Nanobody side chains against a DUF3303 domain-containing protein

This site on a DUF3303 domain-containing protein poses a mixed chemical problem. A strand offers backbone hydrogen bonds among charged side chains, while a neighbouring helix presents a largely nonpolar patch. A binder has to cover the greasy surface and still find partners for the polar groups it takes out of water.

Target sequence: MDAAILVHMKEGKTYEDWEELMLNAYDNRKEVEDGKIVYGKANDNTAIILRFDFDPAEMAKRLEDLEFMERVAEVVESREMFSLSPMQRP

Starting nanobody sequence: QVQLVESGGGLVQAGGSLRLSCAASGLTSSSLAMAWFRRAPGKEREFVAAITSSGKRTYYADSVKGRFTISRDHAKNTVSLQMNSLRPEDTAVYYCAAILLFDNYSVGSESEYKYWGQGTRVTVSA

The predicted pose of the binder on its target:
Amino acid sequence: MDAAILVHMKEGKTYEDWEELMLNAYDNRKEVEDGKIVYGKANDNTAIILRFDFDPAEMAKRLEDLEFMERVAEVVESREMFSLSPMQRP
Amino acid sequence: QVQLVESGGGLVQAGGSLRLSCAASGLTSSSLAMAWFRRAPGKEREFVAAITSSGKRTYYADSVKGRFTISRDHAKNTVSLQMNSLRPEDTAVYYCAAILLFDNYSVGSESEYKYWGQGTRVTVSA
Repeated sequence: MDAAILVHMKEGKTYEDWEELMLNAYDNRKEVEDGKIVYGKANDNTAIILRFDFDPAEMAKRLEDLEFMERVAEVVESREMFSLSPMQRP
Repeated sequence: QVQLVESGGGLVQAGGSLRLSCAASGLTSSSLAMAWFRRAPGKEREFVAAITSSGKRTYYADSVKGRFTISRDHAKNTVSLQMNSLRPEDTAVYYCAAILLFDNYSVGSESEYKYWGQGTRVTVSA
């Protein structure tokens, strides 16, 4: 699946806190190198991450990983997730 | 470890107002996003409203928009649901629930919530 995710940080947390967490999680550094993850700073409190060819089963597994989710929740307050598809000519 | 206790339920006439409270306690409870769900007799539990840990973002079911307001008091670690213009169809047991973080994909999905209160009954009479 392809997705865009807006990541909203908690008060007192920075984009750099989130970036460090994201890059050190699972195989994310390799996925960035492979072009499967593209990400950036949207503003001081918000990051955007694009994920390409993401396995839905892996997504479900990560959501059930309580220790990881607790670390995410120390930095991230909420996310907005959108499915991606190539633009189609009208 | 996280405990949620609802209060404020009762009997109210249609058109009236009622305010529910949910007190959260336990390690990390102040970092949780919180929601209200309700179960009417003979129906499945449904999403009502949610609020992020900071209180900056709120979400509402269409059926309660404009009538219900969710709010958060960080000092007391409580979440409130102000219910105005109540209707008989709002009669339900109301449950407080908590999740580590919200997203628009999962905010209305009861299976994603880890912690639940025991519920408080609201009856709206005609």

All structures and outcomes here are computed, and none is measured. Numbering is sequential along each chain and follows no antibody scheme. Each candidate makes one swap in the nanobody and is compared with the running best, initially the starting sequence.

1. Q: Is T52R predicted to bind more strongly or more weakly than the running best? A: More weakly. Binder Thr52, in CDR2, rests against target Glu77. Arginine could in principle pair with that acid, but the candidate has no reliable pose, perhaps because the long side chain lacks room. Threonine stays.

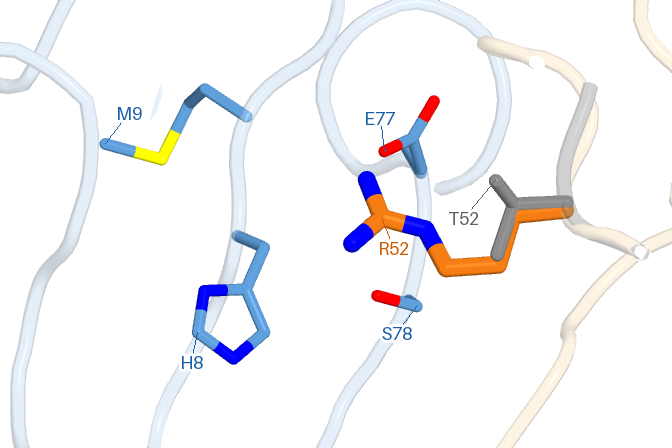
T52R laid onto the earlier design's pose near target His8, Met9, Glu77 and Ser78, with the old side chain gray, the new one orange and target residues blue. The close-ups each come from a single predicted structure, whose polar contacts are dashed; only those that persist from model to model count as bonds in the text.

2. Q: What is the predicted binding outcome of Y105M? A: An improvement. At this CDR3 position, tyrosine and methionine both lie against target Met81. With the partner unchanged, the flexible thioether may simply fit it better than a rigid ring does. Y105M joins the running best.

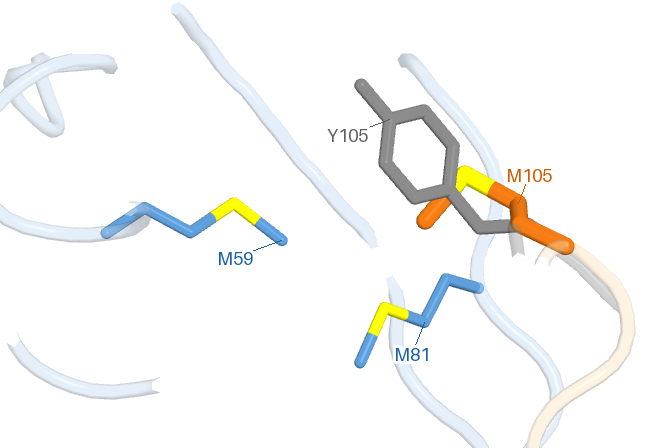
Y105M with target Met59 and Met81.

3. Q: If N104Y were made, what would happen to its grip on the target? A: It is predicted to loosen greatly. Binder Asn104, in CDR3, pairs backbones with target Arg79, touches Glu80 and hydrogen-bonds to the backbone of Met81. Tyrosine yields no dependable pose, plausibly because its ring cannot replace the short amide's bond.

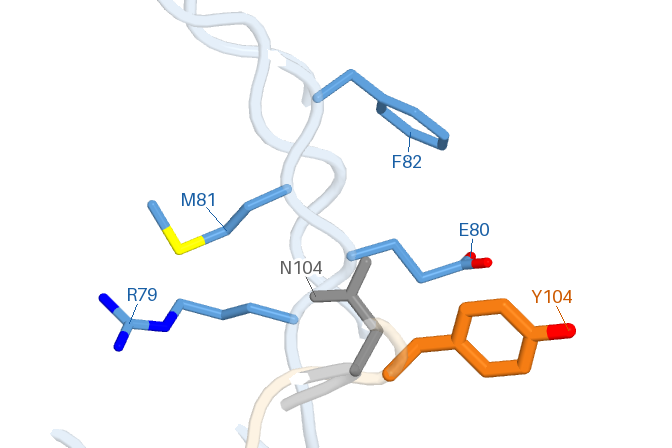
N104Y with target Arg79, Glu80, Met81 and Phe82.

4. Q: Would you keep N104M or drop it? A: Drop it; predicted binding suffers badly. Methionine is more pliable than tyrosine, yet this candidate cannot be placed with confidence either. The likely shared cost is asparagine's hydrogen bond to the backbone of target Met81.

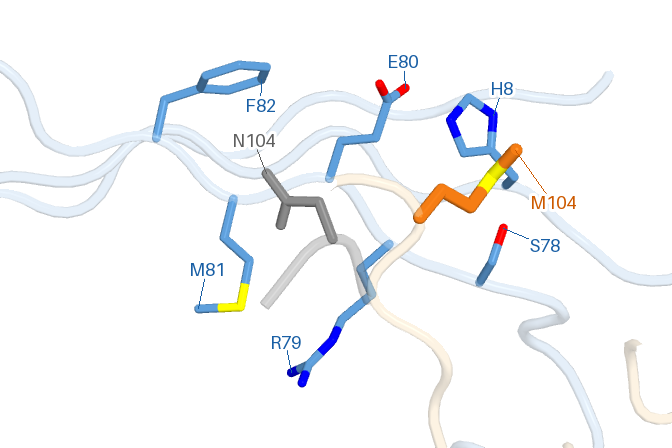
N104M with target His8 and Ser78 through Phe82.

5. Q: Is F102L a stronger or weaker binder than the running best? A: Stronger, by prediction. Binder Phe102, in CDR3, leans on target Ser78 and pairs backbones with Arg79. Leucine gives up the Ser78 contact, keeps the pairing and extends it to target Glu77. The smaller side chain may let the loop settle along the strand. F102L is carried forward.

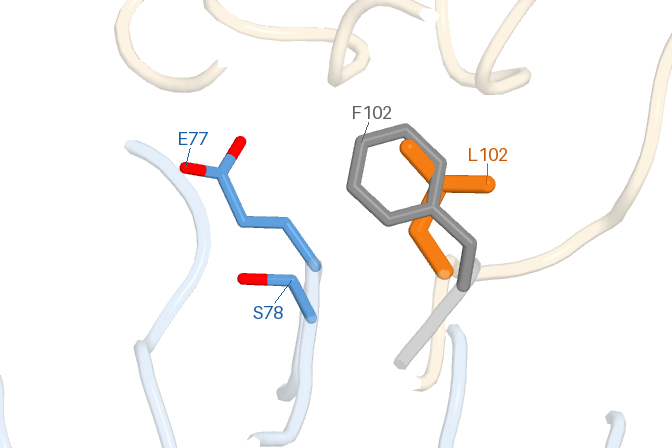
F102L with target Glu77 and Ser78.

6. Q: What does L102S do to predicted binding? A: It brings a large reduction. Binder Leu102 bonds to target Glu77 and Arg79 through backbone atoms that serine also has, yet no trustworthy pose emerges. A nonpolar side chain of some size may be needed to hold that backbone in place.

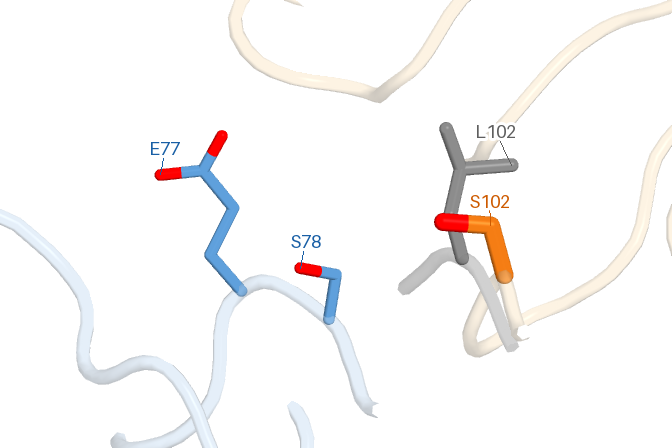
L102S with target Glu77 and Ser78.

7. Q: If Y59H were made, would its grip change? A: No, it is expected to stay about the same. Binder Tyr59, in CDR2, only grazes target Glu80, and histidine makes no lasting contact, so little seems to be at stake. The running best keeps tyrosine.

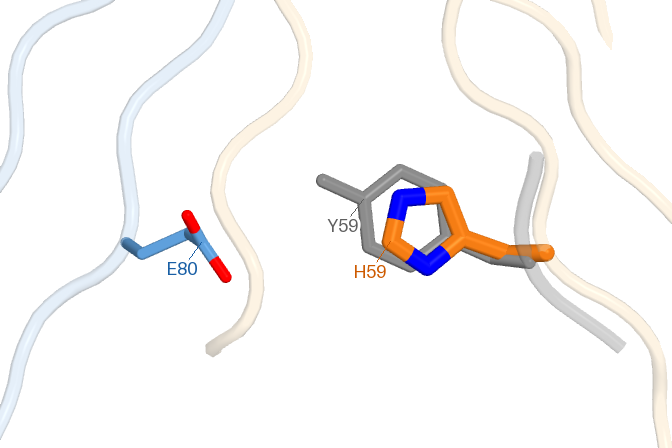
Y59H with target Glu80.

8. Q: Would you keep I99A or drop it? A: Keep it; predicted binding improves greatly. Neither side chain at this CDR3 position steadily touches the target, so direct contact does not explain the gain. However, the backbone of binder Leu100 gains a hydrogen bond to target Lys10, suggesting that less bulk lets the loop sit differently. I99A joins the running best.

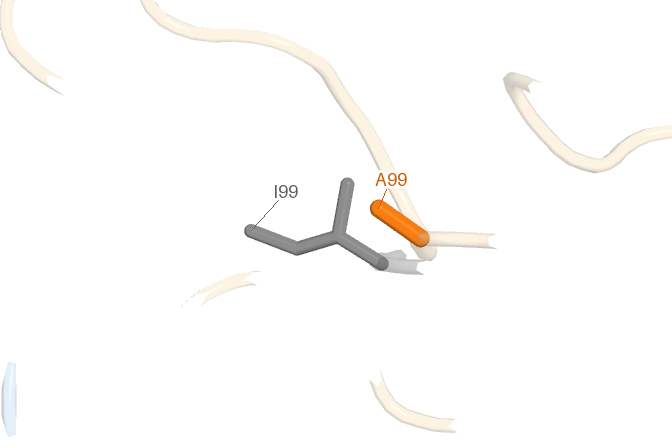
I99A, with no target residue close enough to be drawn.

9. Q: Is T52K predicted to be stronger or weaker than the running best? A: Much weaker. Binder Thr52 sits against target Glu77, whereas the lysine candidate finds no convincing pose. As with arginine, a complementary charge apparently cannot make up for the extra length.

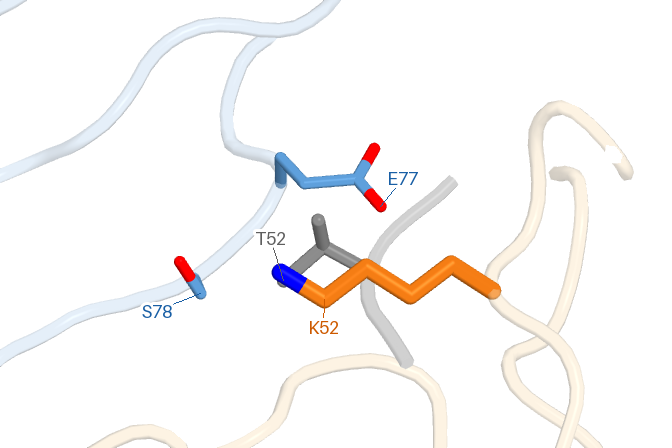
T52K with target Glu77 and Ser78.

10. Q: What is the computed binding outcome of N104R? A: A large reduction. Arginine keeps the backbone pairing with target Arg79 and the contact with Glu80, where it adds a salt bridge. But the hydrogen bond to the backbone of target Met81 disappears, and binder Asp103 stops touching that methionine. The new ion pair seems a poor trade.

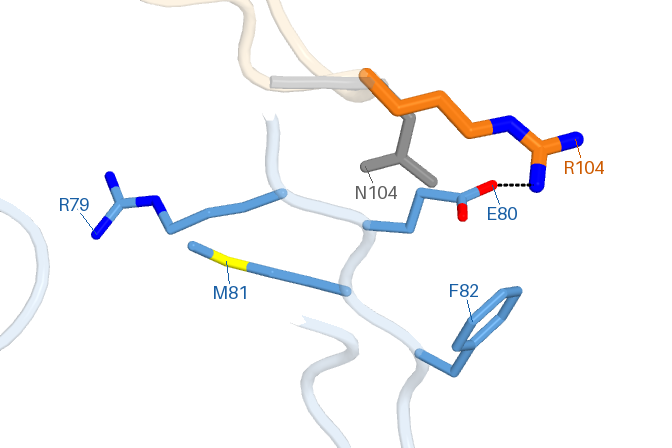
N104R with target Arg79, Glu80, Met81 and Phe82.

11. Q: If S31K were made, what would happen to its grip? A: It is predicted to stay much the same. Binder Ser31, in CDR1, bonds to target Lys10 through its backbone, and lysine does likewise. The side chain appears to matter little in this swap, and serine stays.

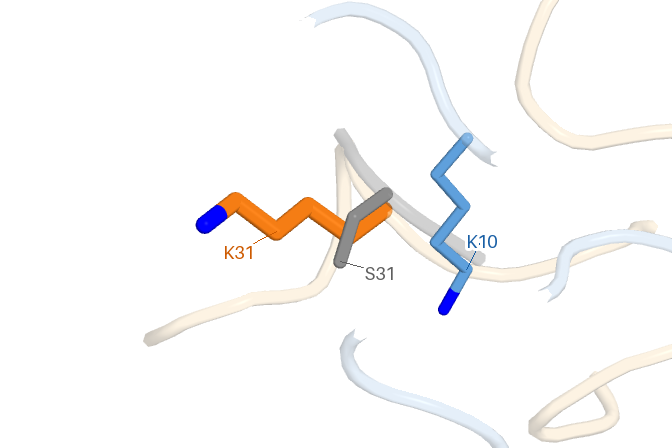
S31K with target Lys10.

12. Q: Would you keep S53Y or drop it? A: Drop it; predicted binding suffers. Binder Ser53, in CDR2, hydrogen-bonds to target Glu77, which tyrosine merely brushes. Both have a hydroxyl, but the ring probably carries it too far out to serve this carboxylate.

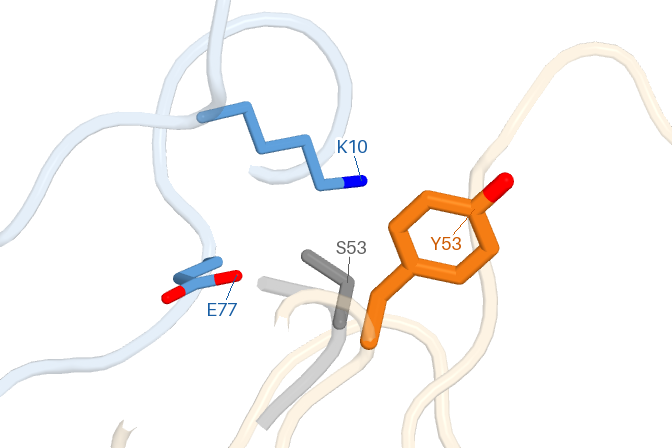
S53Y with target Lys10 and Glu77.

13. Q: Is L102F a stronger or weaker binder than the running best? A: Much weaker, as modelled. Restoring phenylalanine recovers the contact with target Ser78 and keeps the backbone bond to Arg79, but loses the one to Glu77. Binder Leu100 also comes away from target Glu70. As in candidate 5, fuller backbone pairing seems worth more than the ring's contact.

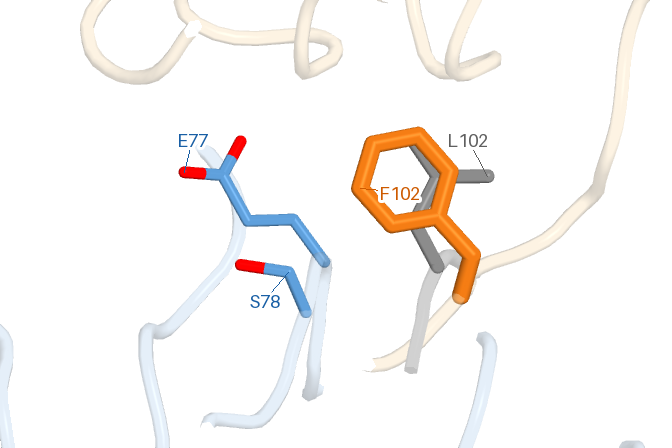
L102F with target Glu77 and Ser78.

14. Q: What is the predicted binding outcome of N104Y with F102L and I99A now in place? A: A large reduction. Tyrosine retains the backbone pairing with target Arg79 and the contact with Glu80, but lacks asparagine's bond to Met81. Binder Asp103 also loses its packing against target Arg79 and Met81, so the ring may disturb its neighbour too.

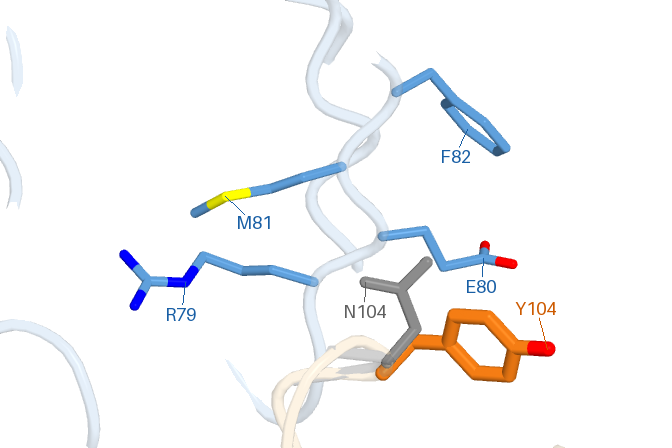
N104Y with target Arg79 through Phe82.

15. Q: If S54D were made, would its grip change? A: Yes, it is expected to loosen sharply. Binder Ser54, in CDR2, touches target Glu11 and bonds to Glu77 through both side chain and backbone. Aspartate keeps the backbone bond but sets a negative charge against that same Glu77. Repulsion may explain the wider rearrangement: binder Leu101 and Leu102 lose their contacts with target Glu77, and binder Leu100 loses its bond to target Lys10. A new backbone bond from binder Ser53 to target Glu77 does not compensate.

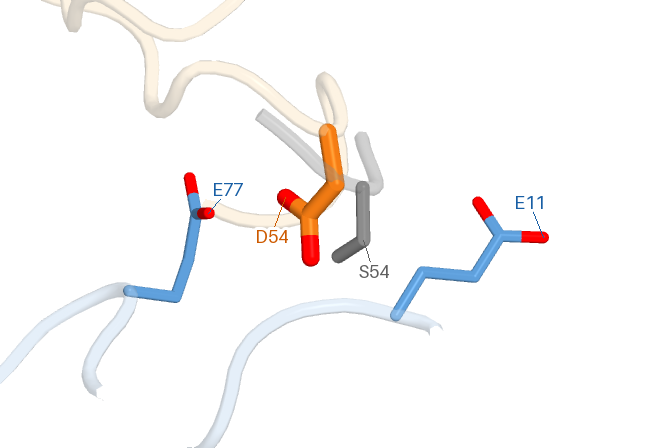
S54D with target Glu11 and Glu77.

16. Q: Would you keep L102R or drop it? A: Drop it; computed binding suffers heavily. Leucine's backbone pairs with target Glu77 and Arg79, while arginine leaves the pose uncertain. A long, charged side chain may be unable to support the loop as a compact, nonpolar one does.

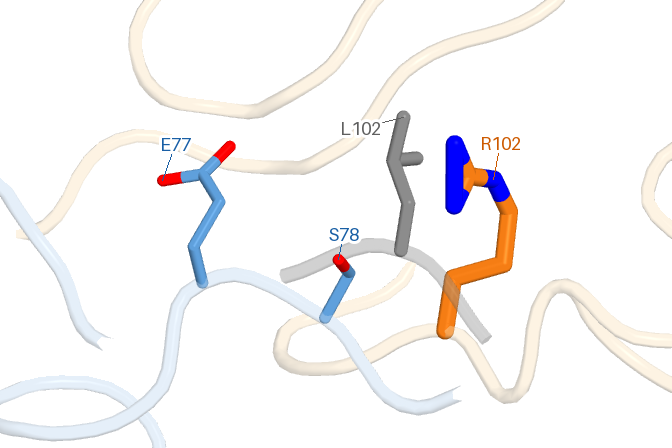
L102R with target Glu77 and Ser78.

17. Q: Is T52I predicted to bind more strongly or more weakly than the running best? A: Far more weakly. Isoleucine touches target Glu77 just as threonine does, so the contacts do not explain the loss. Every replacement tried here is larger and lacks the hydroxyl, and either difference could matter.

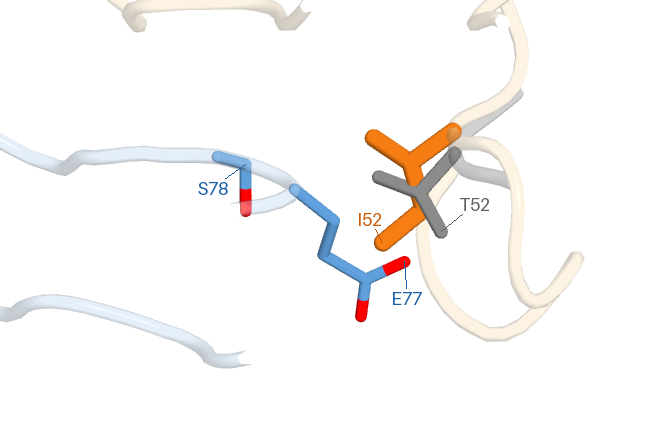
T52I with target Glu77 and Ser78.

The overall best design carries I99A, F102L and Y105M. It ranks far above the start in predicted binding, and its interface is modelled with confidence.

Final sequence: QVQLVESGGGLVQAGGSLRLSCAASGLTSSSLAMAWFRRAPGKEREFVAAITSSGKRTYYADSVKGRFTISRDHAKNTVSLQMNSLRPEDTAVYYCAAALLLDNMSVGSESEYKYWGQGTRVTVSA

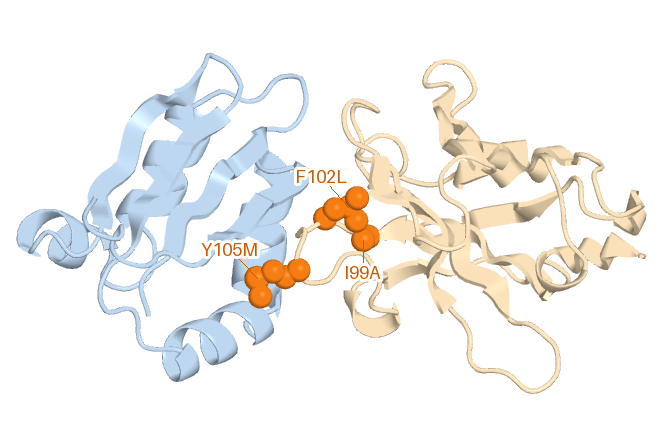
The whole final complex, with the target pale blue, the binder pale orange and side chains that differ from the start as orange spheres.

The predictions favor a CDR3 that runs along the target strand from Glu77 to Met81. Binder position 102 does best with medium-sized, nonpolar leucine, and 104 with asparagine, whose short amide reaches the target backbone. Flexible methionine suits 105, and small alanine suits 99 even without touching the target. Binder Leu100 and Leu101 cover the helical patch, and Asp103 forms a salt bridge with target Arg79, though no swap tests these three.

In CDR2, the predictions favor the small, hydroxyl-bearing Thr52, Ser53 and Ser54 around target Glu77. Binder positions 31 and 59 each tolerate the one swap tried. The changes to avoid are extra bulk at 52, 53 or 104, a negative charge at 54, and serine, arginine or phenylalanine at 102.